# Substitutions in a minibinder against a bacterial restriction endonuclease

This site on a bacterial restriction endonuclease poses a mixed chemical problem. A binder must cover hydrophobic side chains, accommodate nearby arginines and find hydrogen-bond partners for an exposed loop backbone.

Target sequence: MEILKETKNRSGLARKLVKKIKKVLKYEEAVFLRKIESKELEVDHKFPQIRWNKNEEENNADMREEIIKRKFILLSRSNNLLKSRYCEKCFKTGKRGSFPGINYWFRGSEDWNNNIDKYDQNGCEGCFWNNPYKWRSEINKLVNK

Starting 86-residue minibinder: MSAREFEREEEDLLESLEFGMEFSYELMKKARAALKKEGPNSKRAKKLRKLARRLRRSFRQAKEDYFEIEEELEEFRRRRRRRRRR

Predicted structure:
């Protein structure tokens, strides 16, 4: 199944920046919350590239750590493939993904908000793949009062 | 893609599905426990019931996906064994 390759592109990030991103994010895979070997980690944008309708700001090695934490996510290869699959389906059909077995959105619903342009990153708010750390925090607040 | 690479990717996907099912099961238990403490019409109770419904549905789907992938992986391995014997 080749569908995921069309939605993922790492070729635009300099090797030096990739190394910095992994260090800033402490080599922690975001889904399983565990540190894994650098070669097993893939860097991806939280806001999926398929939704970019114009050139983003250039990503360079001078990027501040706060911006790195806001823009990027570290995933295993398999979880990065899942993210790409769900983000592509969301873009094409308006059905927002989550993680398999866990259909929860802390903002909005399983449907992309029709009042939000398809190229607007605000439509990704509430999605596991956009911010798995906040997603965990919000769902735990709900169930652990 | 090599045969070993395919197997690794399928095994990793099974690991992700197992994680999701385990996490979902624990969340369902917590949601049910929290519901026992809530008034039936509270805003939180409504959110918890909605969460429980979605978790149950997604858990079933992940379980079905898990077994489908497991079957595909076994068929792949069986076909490799037959080719090697030739």
């Amino acid at each position: 199944m080749e569908i995921l390759k069309e939605t993922k592109n790492r070729s635009g990030l300099a090797r030096k920046l990739v190394k910095k991103i992994k260090k800033v994010l402490k080599y922690e895979e975001a889904v399983f919350l565990r540190k894994i070997e650098s070669k097993e980690l893939e860097v991806d944008h939280k806001f999926p590239q398929i939704r970019w309708n114009k050139n983003e700001e250039e990503n360079n090695a001078d990027m501040r750590e706060e911006i790195i934490k806001r823009k990027f996510i570290l995933l295993s290869r398999s979880n990065n493939l899942l993210k790409s699959r769900y983000c592509e389906k969301c873009f094409k059909t308006g059905k927002r993904g989550s993680f398999p077995g866990i259909n929860y959105w802390f903002r909005g619903s399983e449907d992309w908000n029709n009042n939000i342009d398809k190229y607007d990153q605000n439509g990704c708010e509430g999605c596991f793949w956009n911010n798995p750390y906040k997603w965990r925090s919000e769902i735990n607040k709900l169930v652990n009062k | 893609m090599s045969a070993r690479e395919f197997e690794r990717e399928e095994e990793d996907l099974l690991e992700s599905l197992e994680f999701g099912m385990e996490f979902s099961y624990e969340l369902m238990k917590k949601a049910r426990a929290a519901l026992k403490k809530e008034g039936p019409n509270s805003k939180r109770a409504k959110k918890l019931r909605k969460l429980a419904r979605r978790l149950r549905r997604s858990f079933r789907q992940a379980k079905e996906d898990y077994f489908e992938i497991e079957e595909e992986l076994e068929e792949f391995r069986r076909r490799r064994r037959r080719r090697r014997r030739r």

The binder's first helix ran from target R77, past the target's F99–Y104 loop, to target V143, and its second helix returned alongside that loop. All structures and outcomes here were computed rather than measured. Residues belong to the binder unless marked as the target's.

1. F19D/K30R was expected to weaken binding greatly. F19 had rested against target V31, F32 and F99, and K30 against target V143. The mutant could not be placed reliably on the target. Putting a carboxylate in a hydrophobic patch was a plausible cause, although neither substitution was tested alone.

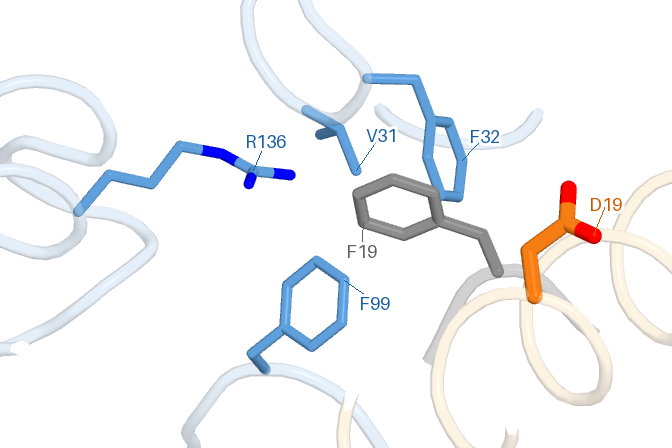
F19D is shown with target V31, F32 and F99, with the old side chain gray, the new one orange and target residues blue. Here and below, any dashes link polar atoms that lie close in one sampled model; the description keeps to bonds found in a majority of the models.

2. For E9D/A34E, the prediction was a steep drop in binding. Shortening E9 exchanged its salt bridge to target R77 for contact with target L81, while E34 only grazed target V143 and K145. Either the lost ion pair or the new charge near a hydrophobic surface could have been costly. The starting design remained the running best.

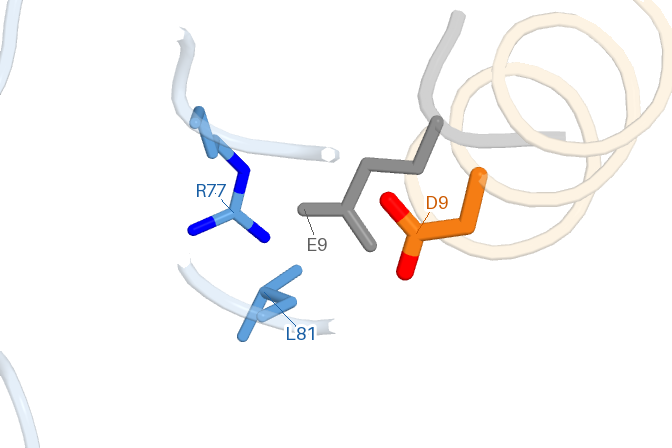
E9D is shown with target R77 and L81.

3. The A34V/K47Q/R54K mutant was predicted to bind far less tightly than the running best. Previously, A34 had skimmed target V143, K47 had lain against target L142, and R54 had touched target N103 and W105 while pairing with target E110. No dependable complex emerged, so the cause stayed unresolved.

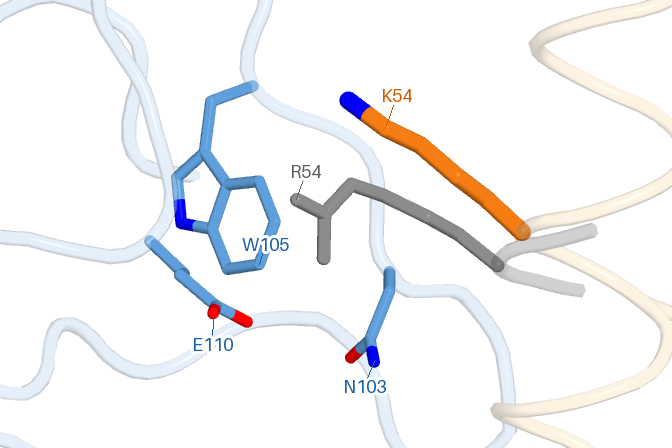
R54K is shown with target N103, W105 and E110.

4. F23Y/K30R improved predicted binding and became the running best. Y23 preserved the ring's contacts with target I102 and W135, while R30 stayed against target V143 and added a hydrogen bond to target N140. That bond may have helped, but the credit could not be divided. The presence of K30R here also pointed to F19D as the likelier problem in mutant 1.

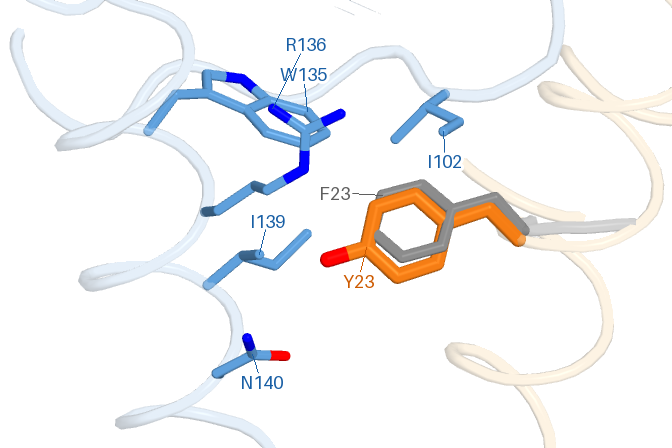
F23Y is shown with target I102, W135, R136 and N140.

5. R54A/L55I was expected to weaken binding severely and was dropped. A54 touched target N103 but could not replace the arginine's salt bridge to target E110. I55 met target I102, as leucine had. The lost charge pair or the stiffer, β-branched isoleucine may have suited the loop poorly in this sequence context.

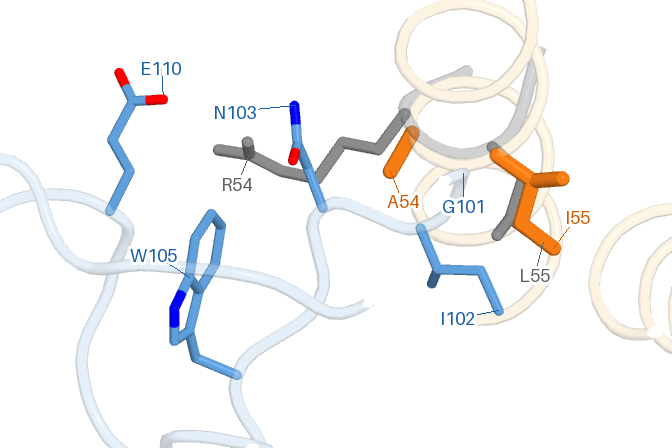
L55I and R54A are shown with target I102, N103 and E110.

6. With G20E/R30M, computed binding fell sharply, and the mutant found no convincing position on the target. G20 had sat just off target F99–I102, where a glutamate would probably be crowded and poorly solvated. Methionine also lacked the donor groups that R30 had used to hydrogen-bond with target N140.

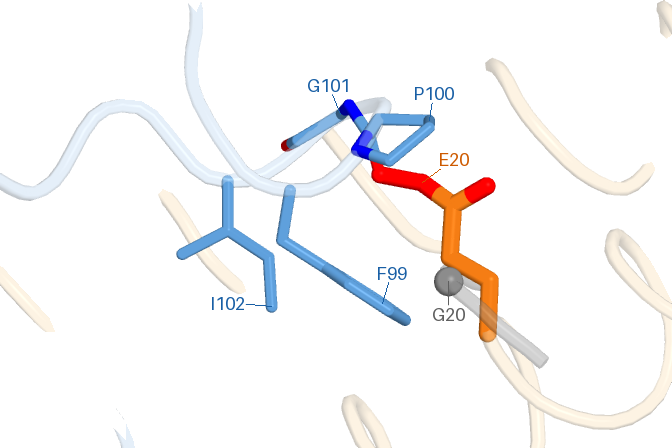
G20E is shown with target F99, P100, G101 and I102.

7. The E9R/R30M/K47M mutant was modelled as binding much less tightly than the running best. E9 had contacted target L81, R30 target N140 and V143, and K47 target L142. The new arrangement was too uncertain to read. Repulsion between R9 and target R77 was one candidate cause, and R30M, shared with mutant 6, was another.

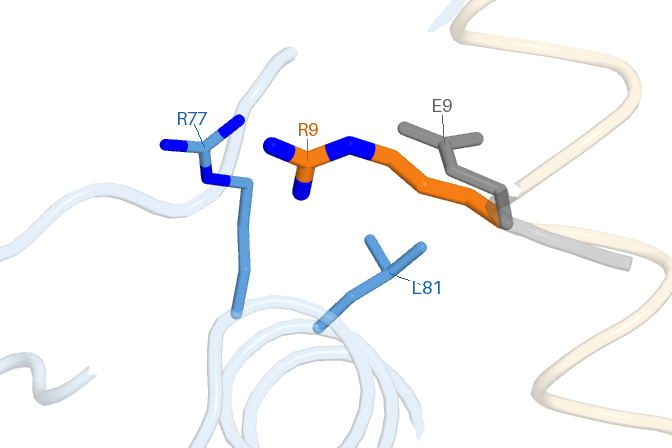
E9R is shown with target R77 and L81.

8. E15D/L51V left predicted binding far weaker, with no trustworthy placement of the binder. E15 had lacked a consistent partner in the running best, whereas L51 had nestled against target Y104 and I139. Valine may have been too short to fill that space, although a contribution from E15D could not be excluded.

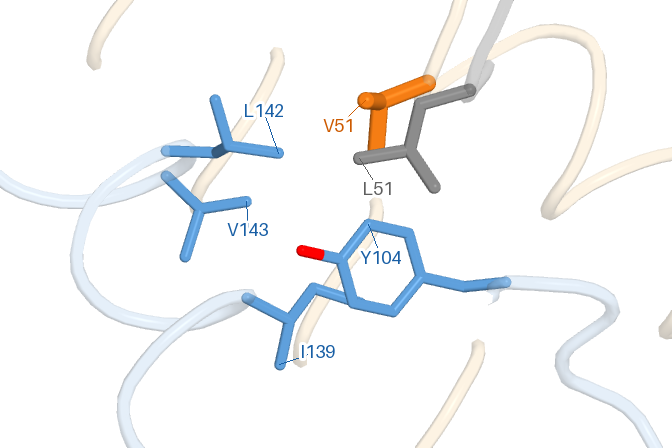
L51V is shown with target Y104, I139, L142 and V143.

9. F59K/A62E was expected to weaken binding substantially. Both original residues had brushed the target loop around G101. K59 found no lasting partner, E62 pressed against target G101, and S58 lost its hydrogen bond to the backbone of target N103. New charges beside this uncharged stretch may have disturbed its fit. The running best still carried only F23Y/K30R.

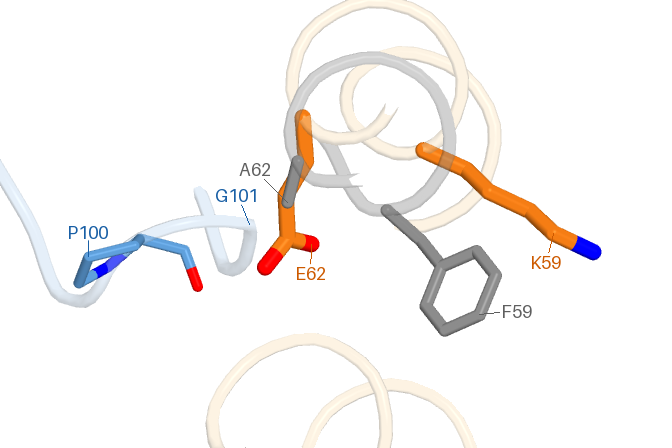
A62E and F59K are shown with target P100 and G101.

10. For E9D/Y23L, predicted binding was essentially flat, and neither substitution was kept. L23 held on to target I102 but lost target W135, while D9 traded contact with target L81 for a salt bridge to target R77. Aspartate could therefore reach that arginine, so its shortness alone was an unlikely explanation for mutant 2.

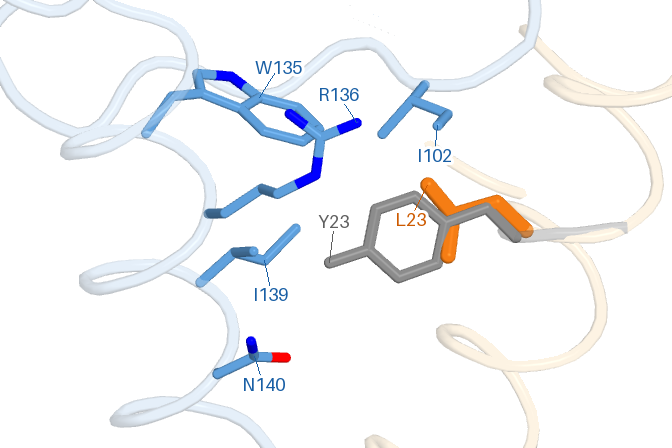
Y23L is shown with target I102, W135 and R136.

11. The A34Q/R54V mutant was predicted to hold the target far more weakly than the running best. Q34 gained contacts with target V143, N144 and K145. V54 touched target N103 but gave up the salt bridge to target E110, and S58 lost its hydrogen bond to target G101 and its packing against target N103. Losses at the loop probably outweighed gains at the rim.

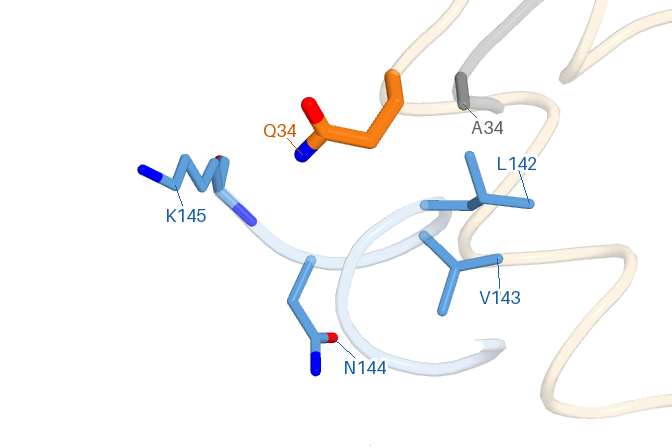
A34Q is shown with target V143, N144 and K145.

12. R30K/L51F left computed binding about the same and was not carried forward. F51 retained target Y104 and I139 and extended to target L142 and V143. However, K30 lacked the hydrogen bond to target N140, and K47 lost contact with target L142. The site evidently had room for a ring, and gains and losses may have cancelled.

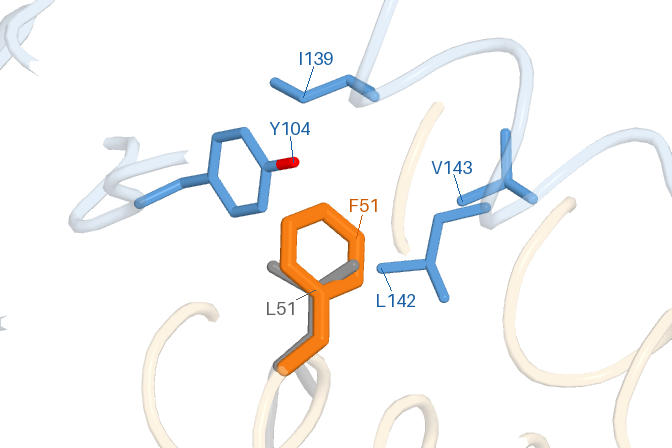
L51F is shown with target Y104, I139, L142 and V143.

13. R54A/L55I/S58G was expected to improve binding and became the running best. The salt bridge from R54 to target E110 disappeared, as did the hydrogen bonds from S58 to target G101 and N103. Instead, A54 made a backbone-to-backbone hydrogen bond with target N103 and leaned on target Y104, while I55 and G58 only skimmed the loop. Mutant 5 differed solely in lacking S58G, so glycine reversed the outcome in this background. Removing the serine side chain probably let the two backbones approach more closely.

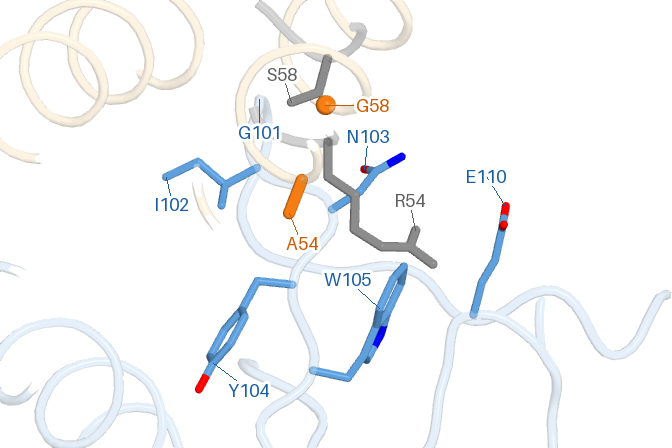
S58G and R54A are shown with target G101, N103, Y104 and E110.

14. With E9G/L13M, the prediction was little change in binding, so the running best stood. G9 largely withdrew from target L81, and M13 kept target L81 and L82 but lost target R85. Contacts elsewhere shifted both ways, with L17 gaining target L82 and P100 and F19 losing target V31. The glutamate at position 9 appeared dispensable here.

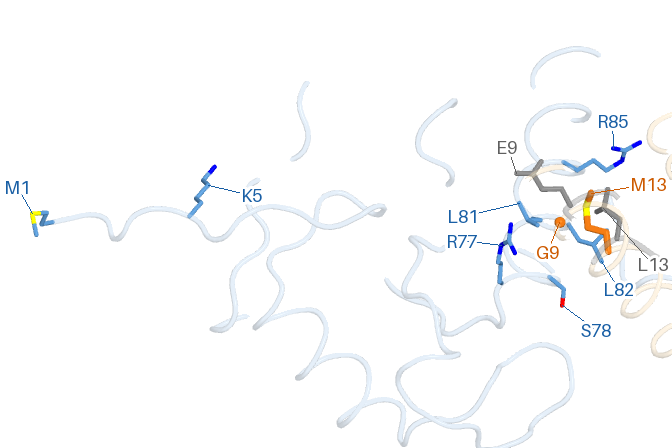
L13M and E9G are shown with target R77, L81, L82 and R85.

15. The D12L/I69V mutant was predicted to bind more tightly than the running best and replaced it. D12 had paired with target R77 and touched target S78. L12 lay against both and reached target L81, while E9 took up a salt bridge to target R77. Position 69 went from no regular contact to a glancing one with target R85. Better nonpolar coverage by L12 was the likelier cause, though it was not isolated.

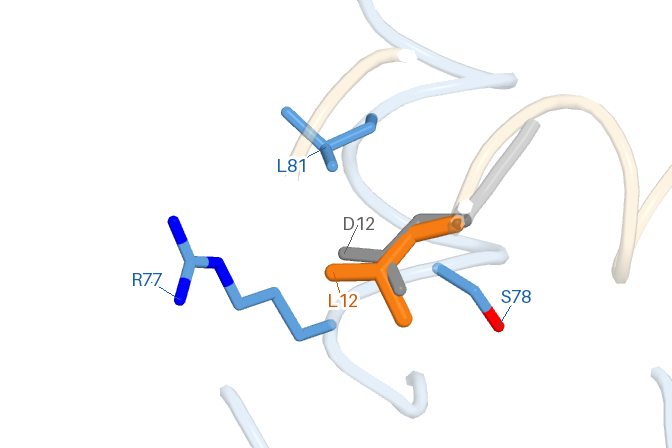
D12L is shown with target R77, S78 and L81.

16. S2T/L13V left modelled binding roughly unchanged and was not adopted. Position 2 had no stable partner before or after. V13 kept target L81 but lost target L82 and R85, and S16 lost hydrogen bonds to target S78 and the backbone of target N79. A new salt bridge between E10 and target R85 may have compensated.

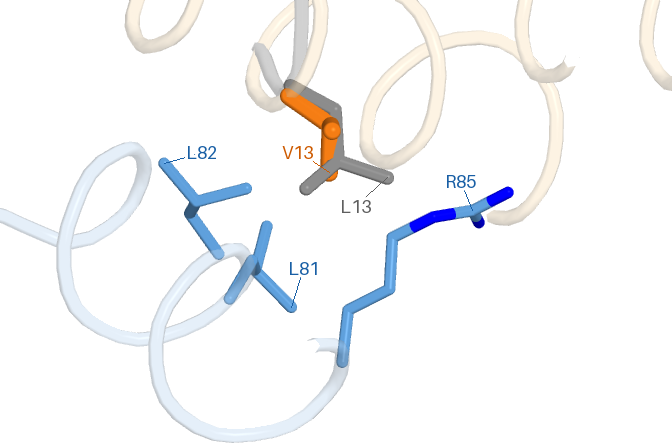
L13V is shown with target L81, L82 and R85.

17. A3L/F6Y/R8E was expected to leave binding much as it was, and was not kept. Positions 3 and 6 never engaged the target consistently. R8E removed a positive charge close to target R77, but E8 formed no lasting contact, suggesting that the repulsion had cost little.

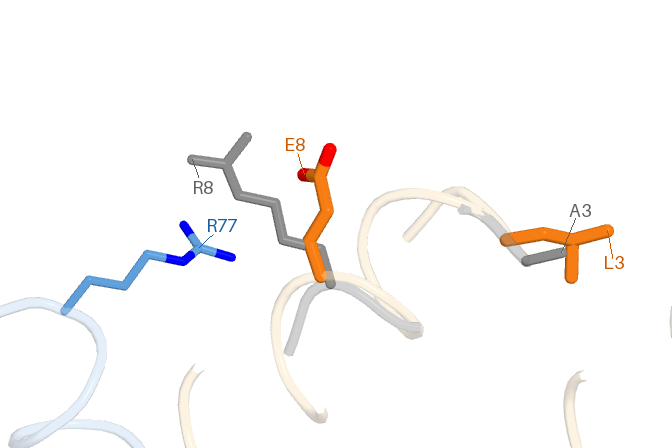
R8E and A3L are shown with target R77.

The overall best was mutant 15, which carried D12L/F23Y/K30R/R54A/L55I/S58G/I69V. It was predicted to bind far better than the starting design, with a confidently modelled interface.

Final sequence: MSAREFEREEELLLESLEFGMEYSYELMKRARAALKKEGPNSKRAKKLRKLARAIRRGFRQAKEDYFEVEEELEEFRRRRRRRRRR

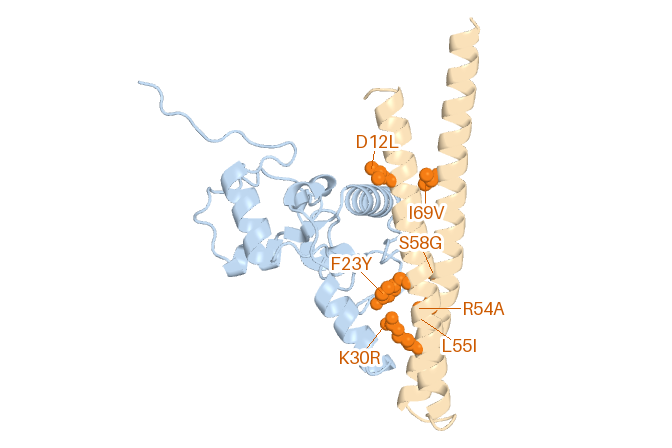
The final complex is shown with the target pale blue, the binder pale orange and the substituted side chains as orange spheres.

The predictions favored a hydrophobic binding face. Leucines at 12, 13 and 17 covered the target helix around L81 and L82, the F19 ring met target V31 and F32, and Y23 lay against target F99 and I102 while hydrogen-bonding to target R136. L27, L48 and L51 covered the patch formed by target I139, L142 and V143. Positions 13, 23 and 51 accepted some other hydrophobic side chains. R30 made no steady contact in the final model, so its contribution remained uncertain.

At the target loop, the predictions favored small residues in combination, A54 with G58, in a design where the backbones of A54 and F59 hydrogen-bonded to target N103 and G101. Polar side chains completed the interface: S16 bonded to target S78 and N79, D65 to target Y86, E5 and E9 to target R77, and E68 and E72 to target R85.

The substitutions to avoid were all inferred from combined mutants. The predictions disfavored acids at 19 and 20, new charges at 59 and 62, arginine at 9, valine at 51, larger residues at 34, methionine at 30, and replacing R54 while serine remained at 58.